The target was a cytochrome b5 heme-binding domain-containing protein.

Target sequence: MADPLASPRPHLQSTKSFDPRTPVALEKPKEDPISYEELQKHDGSDPNHPVWVAVKGTIFDVSRNNAYGQGGNYHVFAGKDPSRALAMSSLKPEDCVPDWSDLEDKHKTVLDEWYTFFSKRYNIVGKVSHEAKL

Starting antibody Fv, numbered sequentially along each chain: VH: QVQLQESGPGLVKPSETLSLTCTVSGFSGVILLWHWVRQAPGKGLEWLGVIIPGLETGYNTPFTSRLTISVDTSKNQFSLKLSSVTAADTAVYYCARDYEYALDHWGQGTLVTVSS VL: EIVLTQSPDFQSVTPKEKVTITCRASQSVGKSLHWYQQKPDQSPKLLIKHASTLQSGIPSRFSGSGSGTDFTLTINSLEAEDAATYYCQQGSIFTSTFGQGTKLEIK

Co-folded model of the target and the binder:
């Protein structure tokens, strides 16, 4: 008889629901420190720049999804770290800021789920650093 | 005020594709998620999947090879396609709105029967 | 996969009685547990969100409690209109699961 105790735990199988339907080939995550000013240049207004969104300080290249580009439903996030807005499920521009430290635990859990979602779909180009020259 | 309405054929032949559309009212300054849930006659609720308009879809593991959920934001519609259906796919199909984890608005449901 | 197990599967109760329905999660879900009422031939309706928050428009005789793995829906002083099937649901942004349901009849 096959050993059913050798099977993966059920909750490991349920995390596959975060996976994209079509596999995405991701590059190795980059760790480059990138200034918030440089992040802001990647808001979709310059066609020579890829579109970036930071989540929990990690910068993702979201160019493959035009929802973040000019006229897209999520353009308000482009060129920003909207971690607070993602945690709150908000599209308000005033919530598109990095600080979620005062939010309730349910919102922090939501933010971690968004981070997992981004990490499975978009290349990581670096991290926001307030001391970076880029 | 929020309204969801399922539409599509009520009868589908085995091996064909079940296709449904949900028409939804409006957006507000929040991220909304839209779900499909079904209920076989006399059975409980079964979650099928979710779409985040303009971003991505998520789906229940048993349906990953047969289920496609898509959205047309210009028409406030999202759609379900379930391929290669059998009698086991006979159910009432619901669309529902997710706000802050909870499904706070549901469509009326539409019965789809899989029969030759 | 998170499994939600409700108890009981079925309960017959007298009007004005207090009813307790339980939901047990196979692993901790924090307070991300919601309750729905479904009457025959109707769509489900949200009653309780986040374990204990009463949805707008739901009578105060409904209440919820619990966190982690063990949750309870309580109906104080049942009314005839409360005859329905009740479901618990765990949800996150990208996944959801339902309990098997509890059918409630009023004697």
């Amino acid at each position: 008889m096959a050993d059913p105790l050798a099977s993966p735990r059920p909750h490991l199988q349920s995390t596959k629901s975060f996976d994209p339907r079509t596999p995405v080939a991701l590059e190795k995550p980059k760790e480059d420190p990138i200034s918030y000013e440089e992040l802001q240049k990647h808001d979709g207004s310059d066609p020579n720049h890829p579109v970036w969104v930071a989540v929990k300080g990690t910068i993702f290249d979201v160019s493959r999804n035009n929802a973040y580009g000019q006229g897209g439903n999520y353009h308000v996030f482009a060129g920003k770290d909207p971690s607070r807005a993602l945690a709150m499920s908000s599209l308000k521009p005033e919530d598109c800021v990095p600080d979620w430290s005062d939010l309730e635990d349910k919102h922090k859990t939501v933010l971690d789920e968004w981070y997992t979602f981004f990490s499975k779909r978009y290349n990581i180009v670096g991290k926001v650093s307030h001391e970076a020259k880029l | 005020q929020v309204q969801l309405q399922e539409s599509g054929p009520g009868l589908v032949k085995p091996s064909e594709t079940l296709s449904l559309t949900c028409t939804v009212s409006g957006f507000s300054g929040v991220i909304l998620l839209w779900h499909w849930v079904r209920q076989a006659p006399g059975k409980g609720l079964e979650w099928l999947g979710v779409i985040i308009p303009g971003l991505e879809t998520g789906y229940n593991t048993p349906f990953t090879s047969r289920l496609t959920i898509s959205v047309d934001t210009s028409k406030n519609q999202f759609s379900l396609k379930l391929s290669s259906v059998t009698a086991a796919d006979t159910a009432v199909y619901y669309c529902a709105r997710d706000y802050e984890y909870a499904l706070d608005h549901w469509g009326q449901g539409t019965l789809v029967t899989v029969s030759s | 996969e998170i499994v939600l197990t409700q108890s009981p599967d079925f309960q017959s109760v007298t009007p004005k009685e207090k009813v307790t329905i339980t939901c047990r999660a196979s692993q901790s879900v924090g307070k991300s547990l919601h309750w729905y009422q479904q009457k025959p031939d109707q769509s489900p309706k949200l009653l309780i969100k986040h374990a204990s928050t009463l949805q707008s428009g739901i009578p105060s005789r409904f209440s919820g409690s619990g966190s982690g793995t063990d949750f309870t829906l309580t109906i104080n002083s049942l009314e005839a209109e409360d005859a329905a099937t009740y479901y618990c649901q765990q949800g996150s942004i990208f996944t959801s699961t339902f309990g098997q349901g509890t059918k409630l009849e009023i004697k």

All structures and binding effects described here, however plausible, were computed rather than measured.

## Variant 1: heavy-chain Y101R/light-chain I93L

With heavy-chain Y101R/light-chain I93L, predicted association with the target was strongly favored over the starting design. Arginine kept the tyrosine's contact with target V110 and added a salt bridge to target E113, pairing a long aliphatic stem with a charged tip. Leucine preserved the isoleucine's backbone hydrogen bond to target E113 and its packing against E113 and W114, while also reaching target F18 and F117. Light-chain F94 gained contact with target R121. Either mutation could have driven the gain, and both were carried forward as the reference, the best design so far.

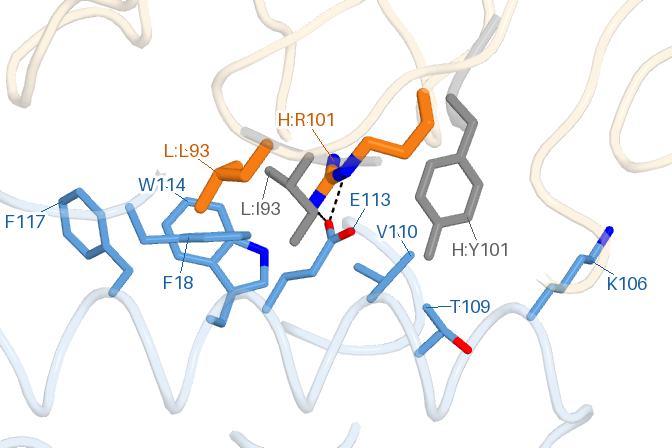
Heavy-chain Y101R and light-chain I93L, with old side chains gray and new ones orange, beside target F18, V110, E113, W114 and F117 in blue. Only one of the repeated predictions is pictured each time, with dashes for its possible hydrogen bonds; the discussion ignores those that don't recur across predictions.

## Variant 2: heavy-chain E100L

All told, the heavy-chain E100L variant was predicted to bind more strongly than the reference. Glutamate had hydrogen-bonded to target H107, whereas leucine nestled against target M88, H107 and V110, a largely nonpolar patch that probably suited a hydrocarbon better than a charge. Heavy-chain Y99 gained a hydrogen bond to the target M88 backbone, and heavy-chain E56 lost one to the target R21 backbone. This variant became the reference.

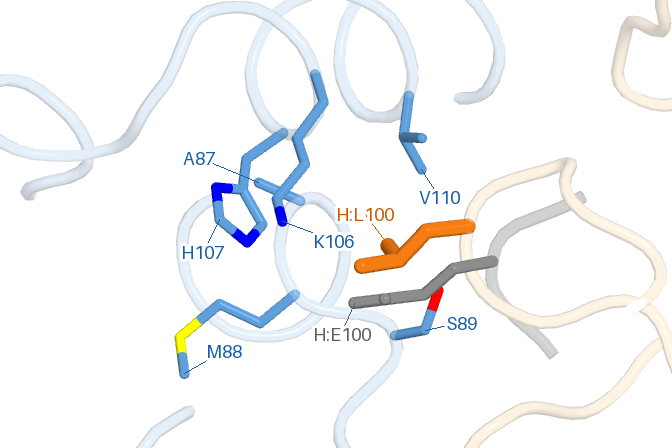
Heavy-chain E100L beside target M88, H107 and V110.

## Variant 3: heavy-chain V30H/light-chain S92M

For heavy-chain V30H/light-chain S92M, the computed call was no real difference. Histidine, like valine, only grazed the target S89–L91 loop. Methionine traded the serine's contact with target F18 for a glancing one with target E113. Nearby changes may have offset each other: heavy-chain V50 and I52 reached target F18, while light-chain L93 lost target F18 and W114. The reference stood.

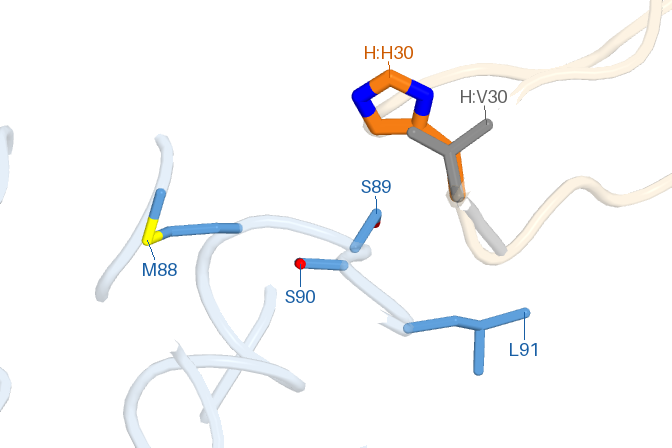
Heavy-chain V30H beside target S89, S90 and L91.

## Variant 4: heavy-chain I52Y/light-chain H50Y

For the binder carrying heavy-chain I52Y/light-chain H50Y, modelled association was strongly disfavored relative to the reference. The heavy-chain tyrosine rested against target W114, which isoleucine had only brushed, and the light-chain tyrosine met target K106 as histidine had. These contacts did not explain the drop, and neither mutation was kept.

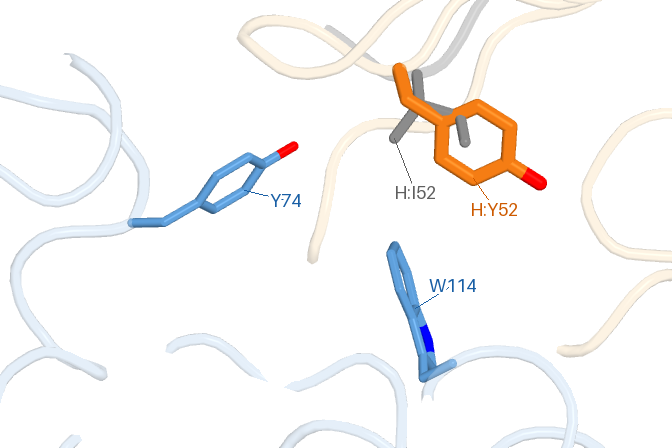
Heavy-chain I52Y beside target Y74 and W114.

## Variant 5: heavy-chain E56G

Overall, the heavy-chain E56G variant was expected to bind about as well as the reference. Glutamate had lain against target F117 and R121 and formed a salt bridge with the latter. Glycine made no lasting contact, and light-chain F94 also lost target R121. The bridge apparently contributed little, as can happen when the cost of stripping water from two charges offsets their attraction. The reference kept its glutamate.

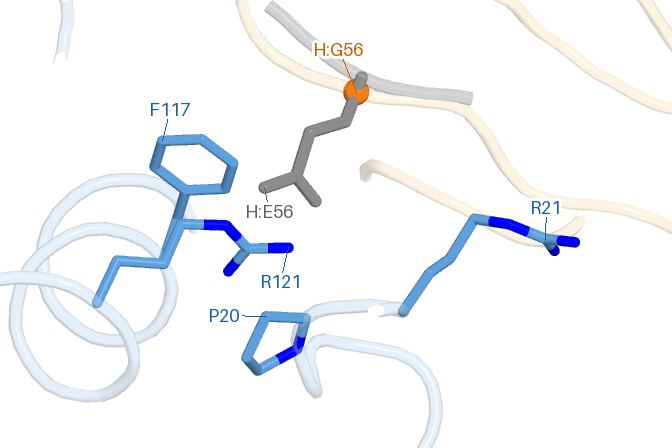
Heavy-chain E56G beside target R21, F117 and R121.

## Variant 6: heavy-chain V30S

The prediction for heavy-chain V30S was essentially no change. Serine skimmed target S89, S90 and L91 just as valine had. Heavy-chain L100 picked up target S89, while heavy-chain E56 let go of target F117. Together with the earlier histidine, this suggested a tolerant position whose side chain hardly engaged the target. The reference stayed.

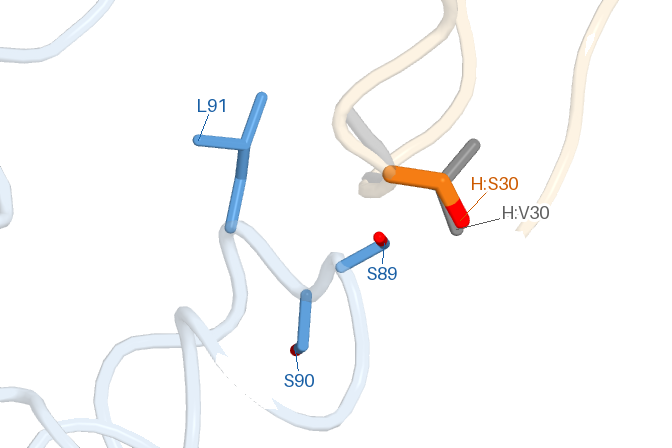
Heavy-chain V30S beside target S89, S90 and L91.

## Variant 7: heavy-chain Y99G/light-chain H50E

With heavy-chain Y99G/light-chain H50E, predicted association was far less favorable than for the reference. Glycine gave up the tyrosine's hydrogen bond to the target M88 backbone and its contact with target S89. Heavy-chain L100 also lost target M88, and light-chain F94 lost target R121. Glutamate touched target K106, like histidine, without forming a salt bridge. Glycine may have loosened CDR-H3, but the two mutations could not be judged separately, and both were dropped.

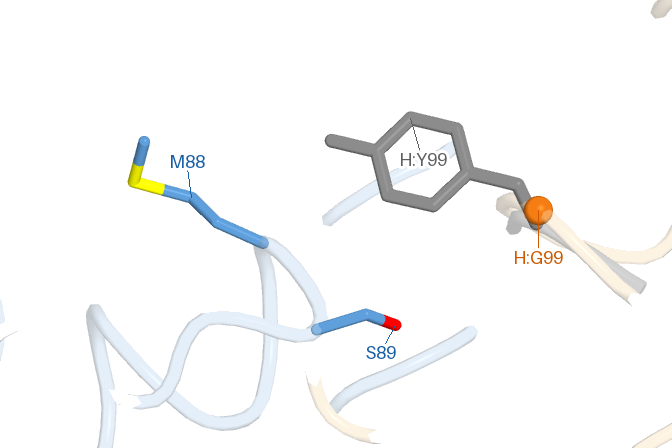
Heavy-chain Y99G beside target M88 and S89.

## Variant 8: heavy-chain G54I/light-chain H50D

All told, the heavy-chain G54I/light-chain H50D variant was predicted to bind much more weakly. Isoleucine leaned on target A67, where glycine had made only slight contact, and aspartate turned the histidine's contact with target K106 into a salt bridge. Losses elsewhere included the contact between heavy-chain L100 and target V110. Glycine permits backbone shapes that isoleucine resists, so CDR-H2 may have been strained, although removing the histidine could also have mattered. The reference was retained.

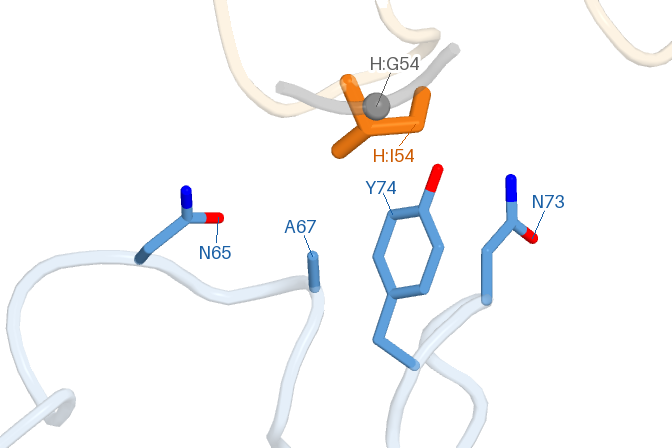
Heavy-chain G54I beside target N65, A67, N73 and Y74.

## Variant 9: heavy-chain E56V

For heavy-chain E56V, the computed call was weaker binding. Valine kept target F117 but lost the packing and salt bridge with target R121. The binder also shifted, separating heavy-chain L55 from target F117 and heavy-chain Y59 from target R21. Since glycine had been tolerated here, the missing charge alone was an unlikely cause. More plausibly, the β-branched valine disturbed the fit. It was not kept.

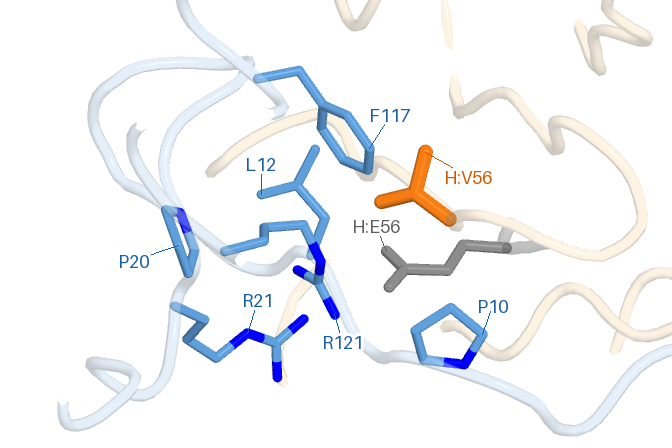
Heavy-chain E56V beside target P20, R21, F117 and R121.

## Variant 10: heavy-chain L100Y

For the binder carrying heavy-chain L100Y, modelled association was strongly disfavored. Tyrosine touched target M88, S89, K106 and H107, and hydrogen-bonded to H107 and the M88 backbone. However, it lacked the leucine's contact with target V110, and heavy-chain Y99 lost its own bond to target M88. Despite the added contacts, a large ring with a polar tip seemed to fit this patch less well. Leucine remained in the reference.

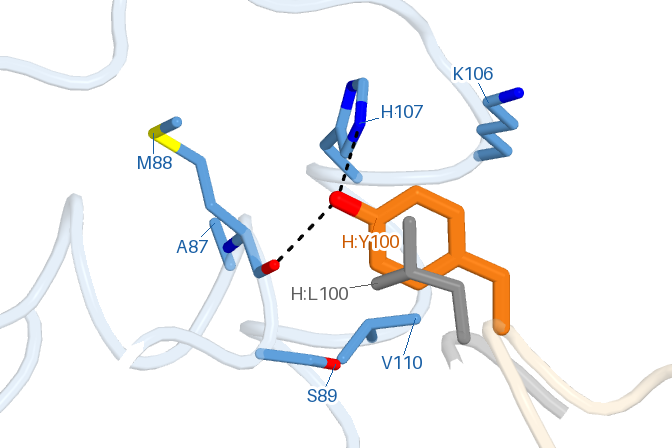
Heavy-chain L100Y beside target M88, S89, K106, H107 and V110.

## Variant 11: heavy-chain L55I/Y99V

On balance, the heavy-chain L55I/Y99V variant was expected to bind more weakly. Isoleucine retained target Y74, W114 and F117 but missed target Y68, which leucine had reached. Valine preserved neither of the tyrosine's interactions with target M88 and S89. Poorer coverage at either site could have accounted for the decline, and the reference was unchanged.

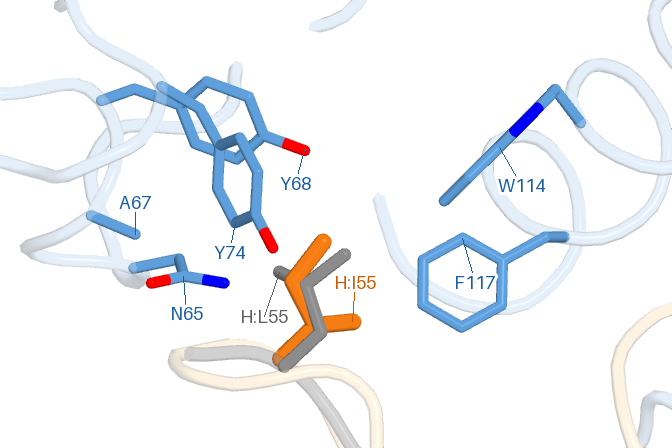
Heavy-chain L55I beside target Y68, Y74, W114 and F117.

## Variant 12: heavy-chain I52R/L100I

The prediction for heavy-chain I52R/L100I was much weaker binding. Arginine, like the isoleucine it replaced, only skirted the target's aromatic rings, and its charge found no partner on the target. At heavy-chain position 100, firm packing against target M88, H107 and V110 became marginal. Heavy-chain P53 also lost its backbone hydrogen bond to target Y74, and heavy-chain L55 lost target Y68. The charge, the altered branching or both may have been responsible, and neither mutation was kept.

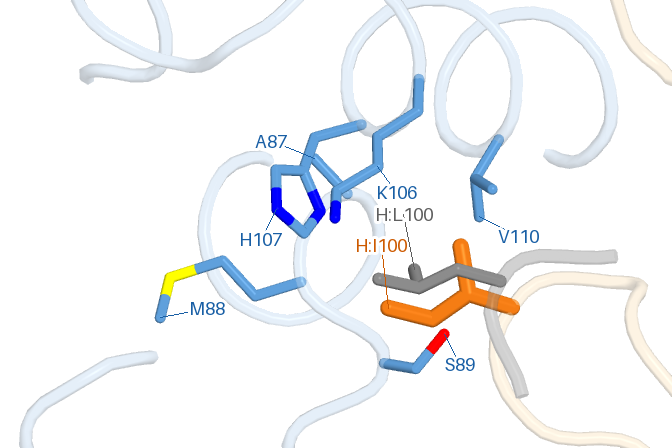
Heavy-chain L100I beside target M88, H107 and V110.

## Variant 13: light-chain S92D/F94V

With light-chain S92D/F94V, predicted association was on par with the reference. Aspartate kept the serine's contact with target F18 and added target E113. Valine held target F117 and gained S17, but gave up the phenylalanine's contacts with F18 and R121. The binder shifted, bringing heavy-chain I52 onto target F117 and taking heavy-chain R101 off target V110. Gains and losses apparently balanced, and the reference stood.

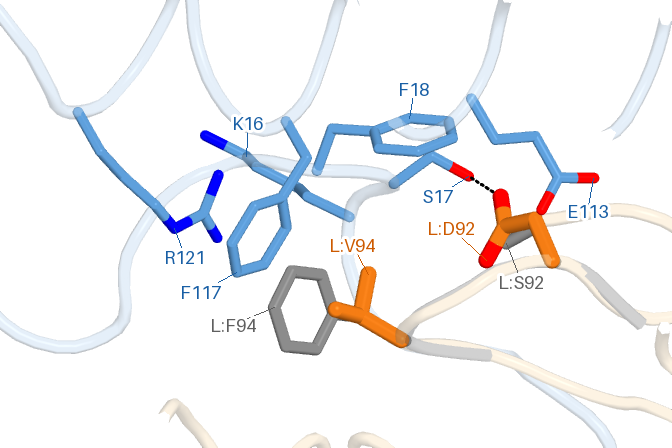
Light-chain S92D/F94V beside target S17, F18, E113 and F117, with the old binder laid onto the new pose.

## Variant 14: light-chain Q55A/F94L

All told, the light-chain Q55A/F94L variant was predicted to bind more strongly. Neither glutamine nor alanine at light-chain position 55 engaged the target steadily. Leucine kept the phenylalanine's contacts with target F18 and F117 but not R121. Heavy-chain L100 gained target S89, while heavy-chain Y99 lost its hydrogen bond to target M88, which therefore seemed dispensable. Leucine may have fitted the two rings more comfortably, but the contacts did not clearly explain the gain, and alanine could have acted indirectly. Both mutations entered the reference.

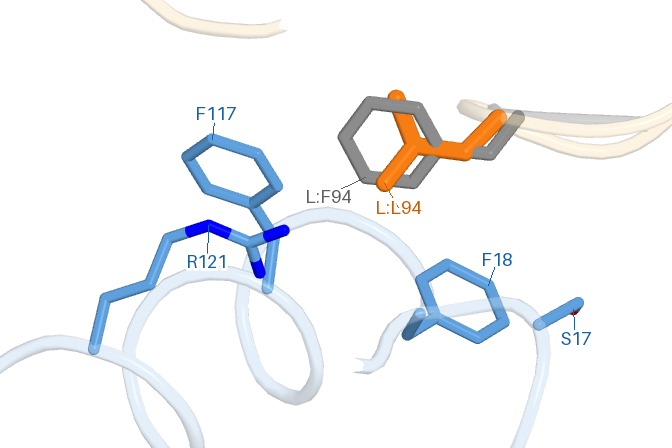
Light-chain F94L beside target F18, F117 and R121.

## Variant 15: heavy-chain G29L/light-chain S92T

For heavy-chain G29L/light-chain S92T, the computed call was no appreciable difference. Leucine lost the glycine's backbone hydrogen bond with target L91, and heavy-chain I31 lost its own with target S89, along with its contact with target W114. In exchange, heavy-chain V30 settled against target N73, Y74 and L91, and threonine met target F18 and E113 more firmly than serine had. The changes seemed to cancel, and neither mutation was adopted.

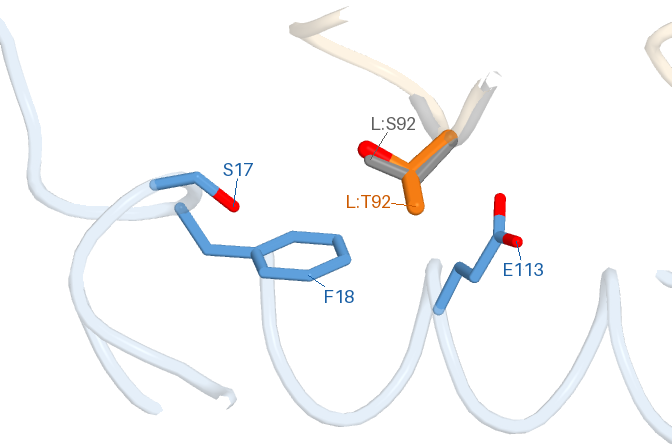
Light-chain S92T beside target S17, F18 and E113.

## What the predictions favored

The best design was variant 14, carrying heavy-chain E100L/Y101R and light-chain Q55A/I93L/F94L. Its interface was modelled with confidence, and it was predicted to bind far better than the start.

Final sequence: VH: QVQLQESGPGLVKPSETLSLTCTVSGFSGVILLWHWVRQAPGKGLEWLGVIIPGLETGYNTPFTSRLTISVDTSKNQFSLKLSSVTAADTAVYYCARDYLRALDHWGQGTLVTVSS VL: EIVLTQSPDFQSVTPKEKVTITCRASQSVGKSLHWYQQKPDQSPKLLIKHASTLASGIPSRFSGSGSGTDFTLTINSLEAEDAATYYCQQGSLLTSTFGQGTKLEIK

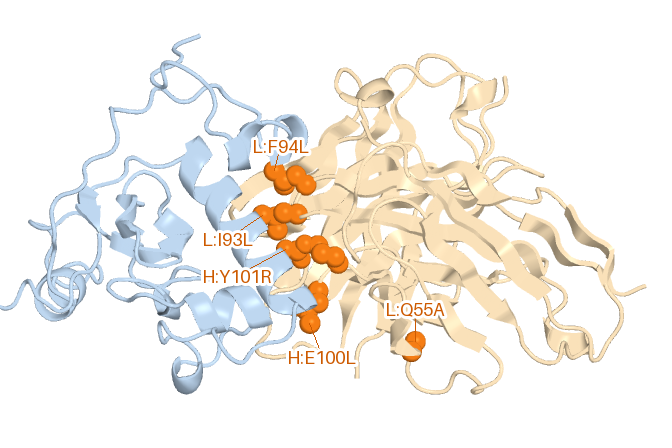
The final complex, with the target pale blue, the binder pale orange and side chains that differ from the start shown as orange spheres.

The predictions favored aliphatic side chains against the target's aromatic surface. Heavy-chain L55 covered target Y68, Y74, W114 and F117, heavy-chain I31 met target F77 and W114, and light-chain L93 and L94 shared target F18 and F117. In CDR-H3, the clearest preference was for leucine at position 100, against target M88, H107 and V110. The favored design also paired heavy-chain R101 with target E113, and held the target S89–L91 loop through backbone hydrogen bonds from heavy-chain G29 and I31.

Heavy-chain position 30 and light-chain position 92 appeared tolerant, and heavy-chain position 56 accepted glutamate or glycine. The predictions argued against valine there, and against glutamate or tyrosine at heavy-chain position 100. They also favored retaining heavy-chain I52, G54, L55 and Y99 and light-chain H50, though that evidence came only from paired mutations. Fit appeared to matter more than simply adding a hydrogen bond or salt bridge.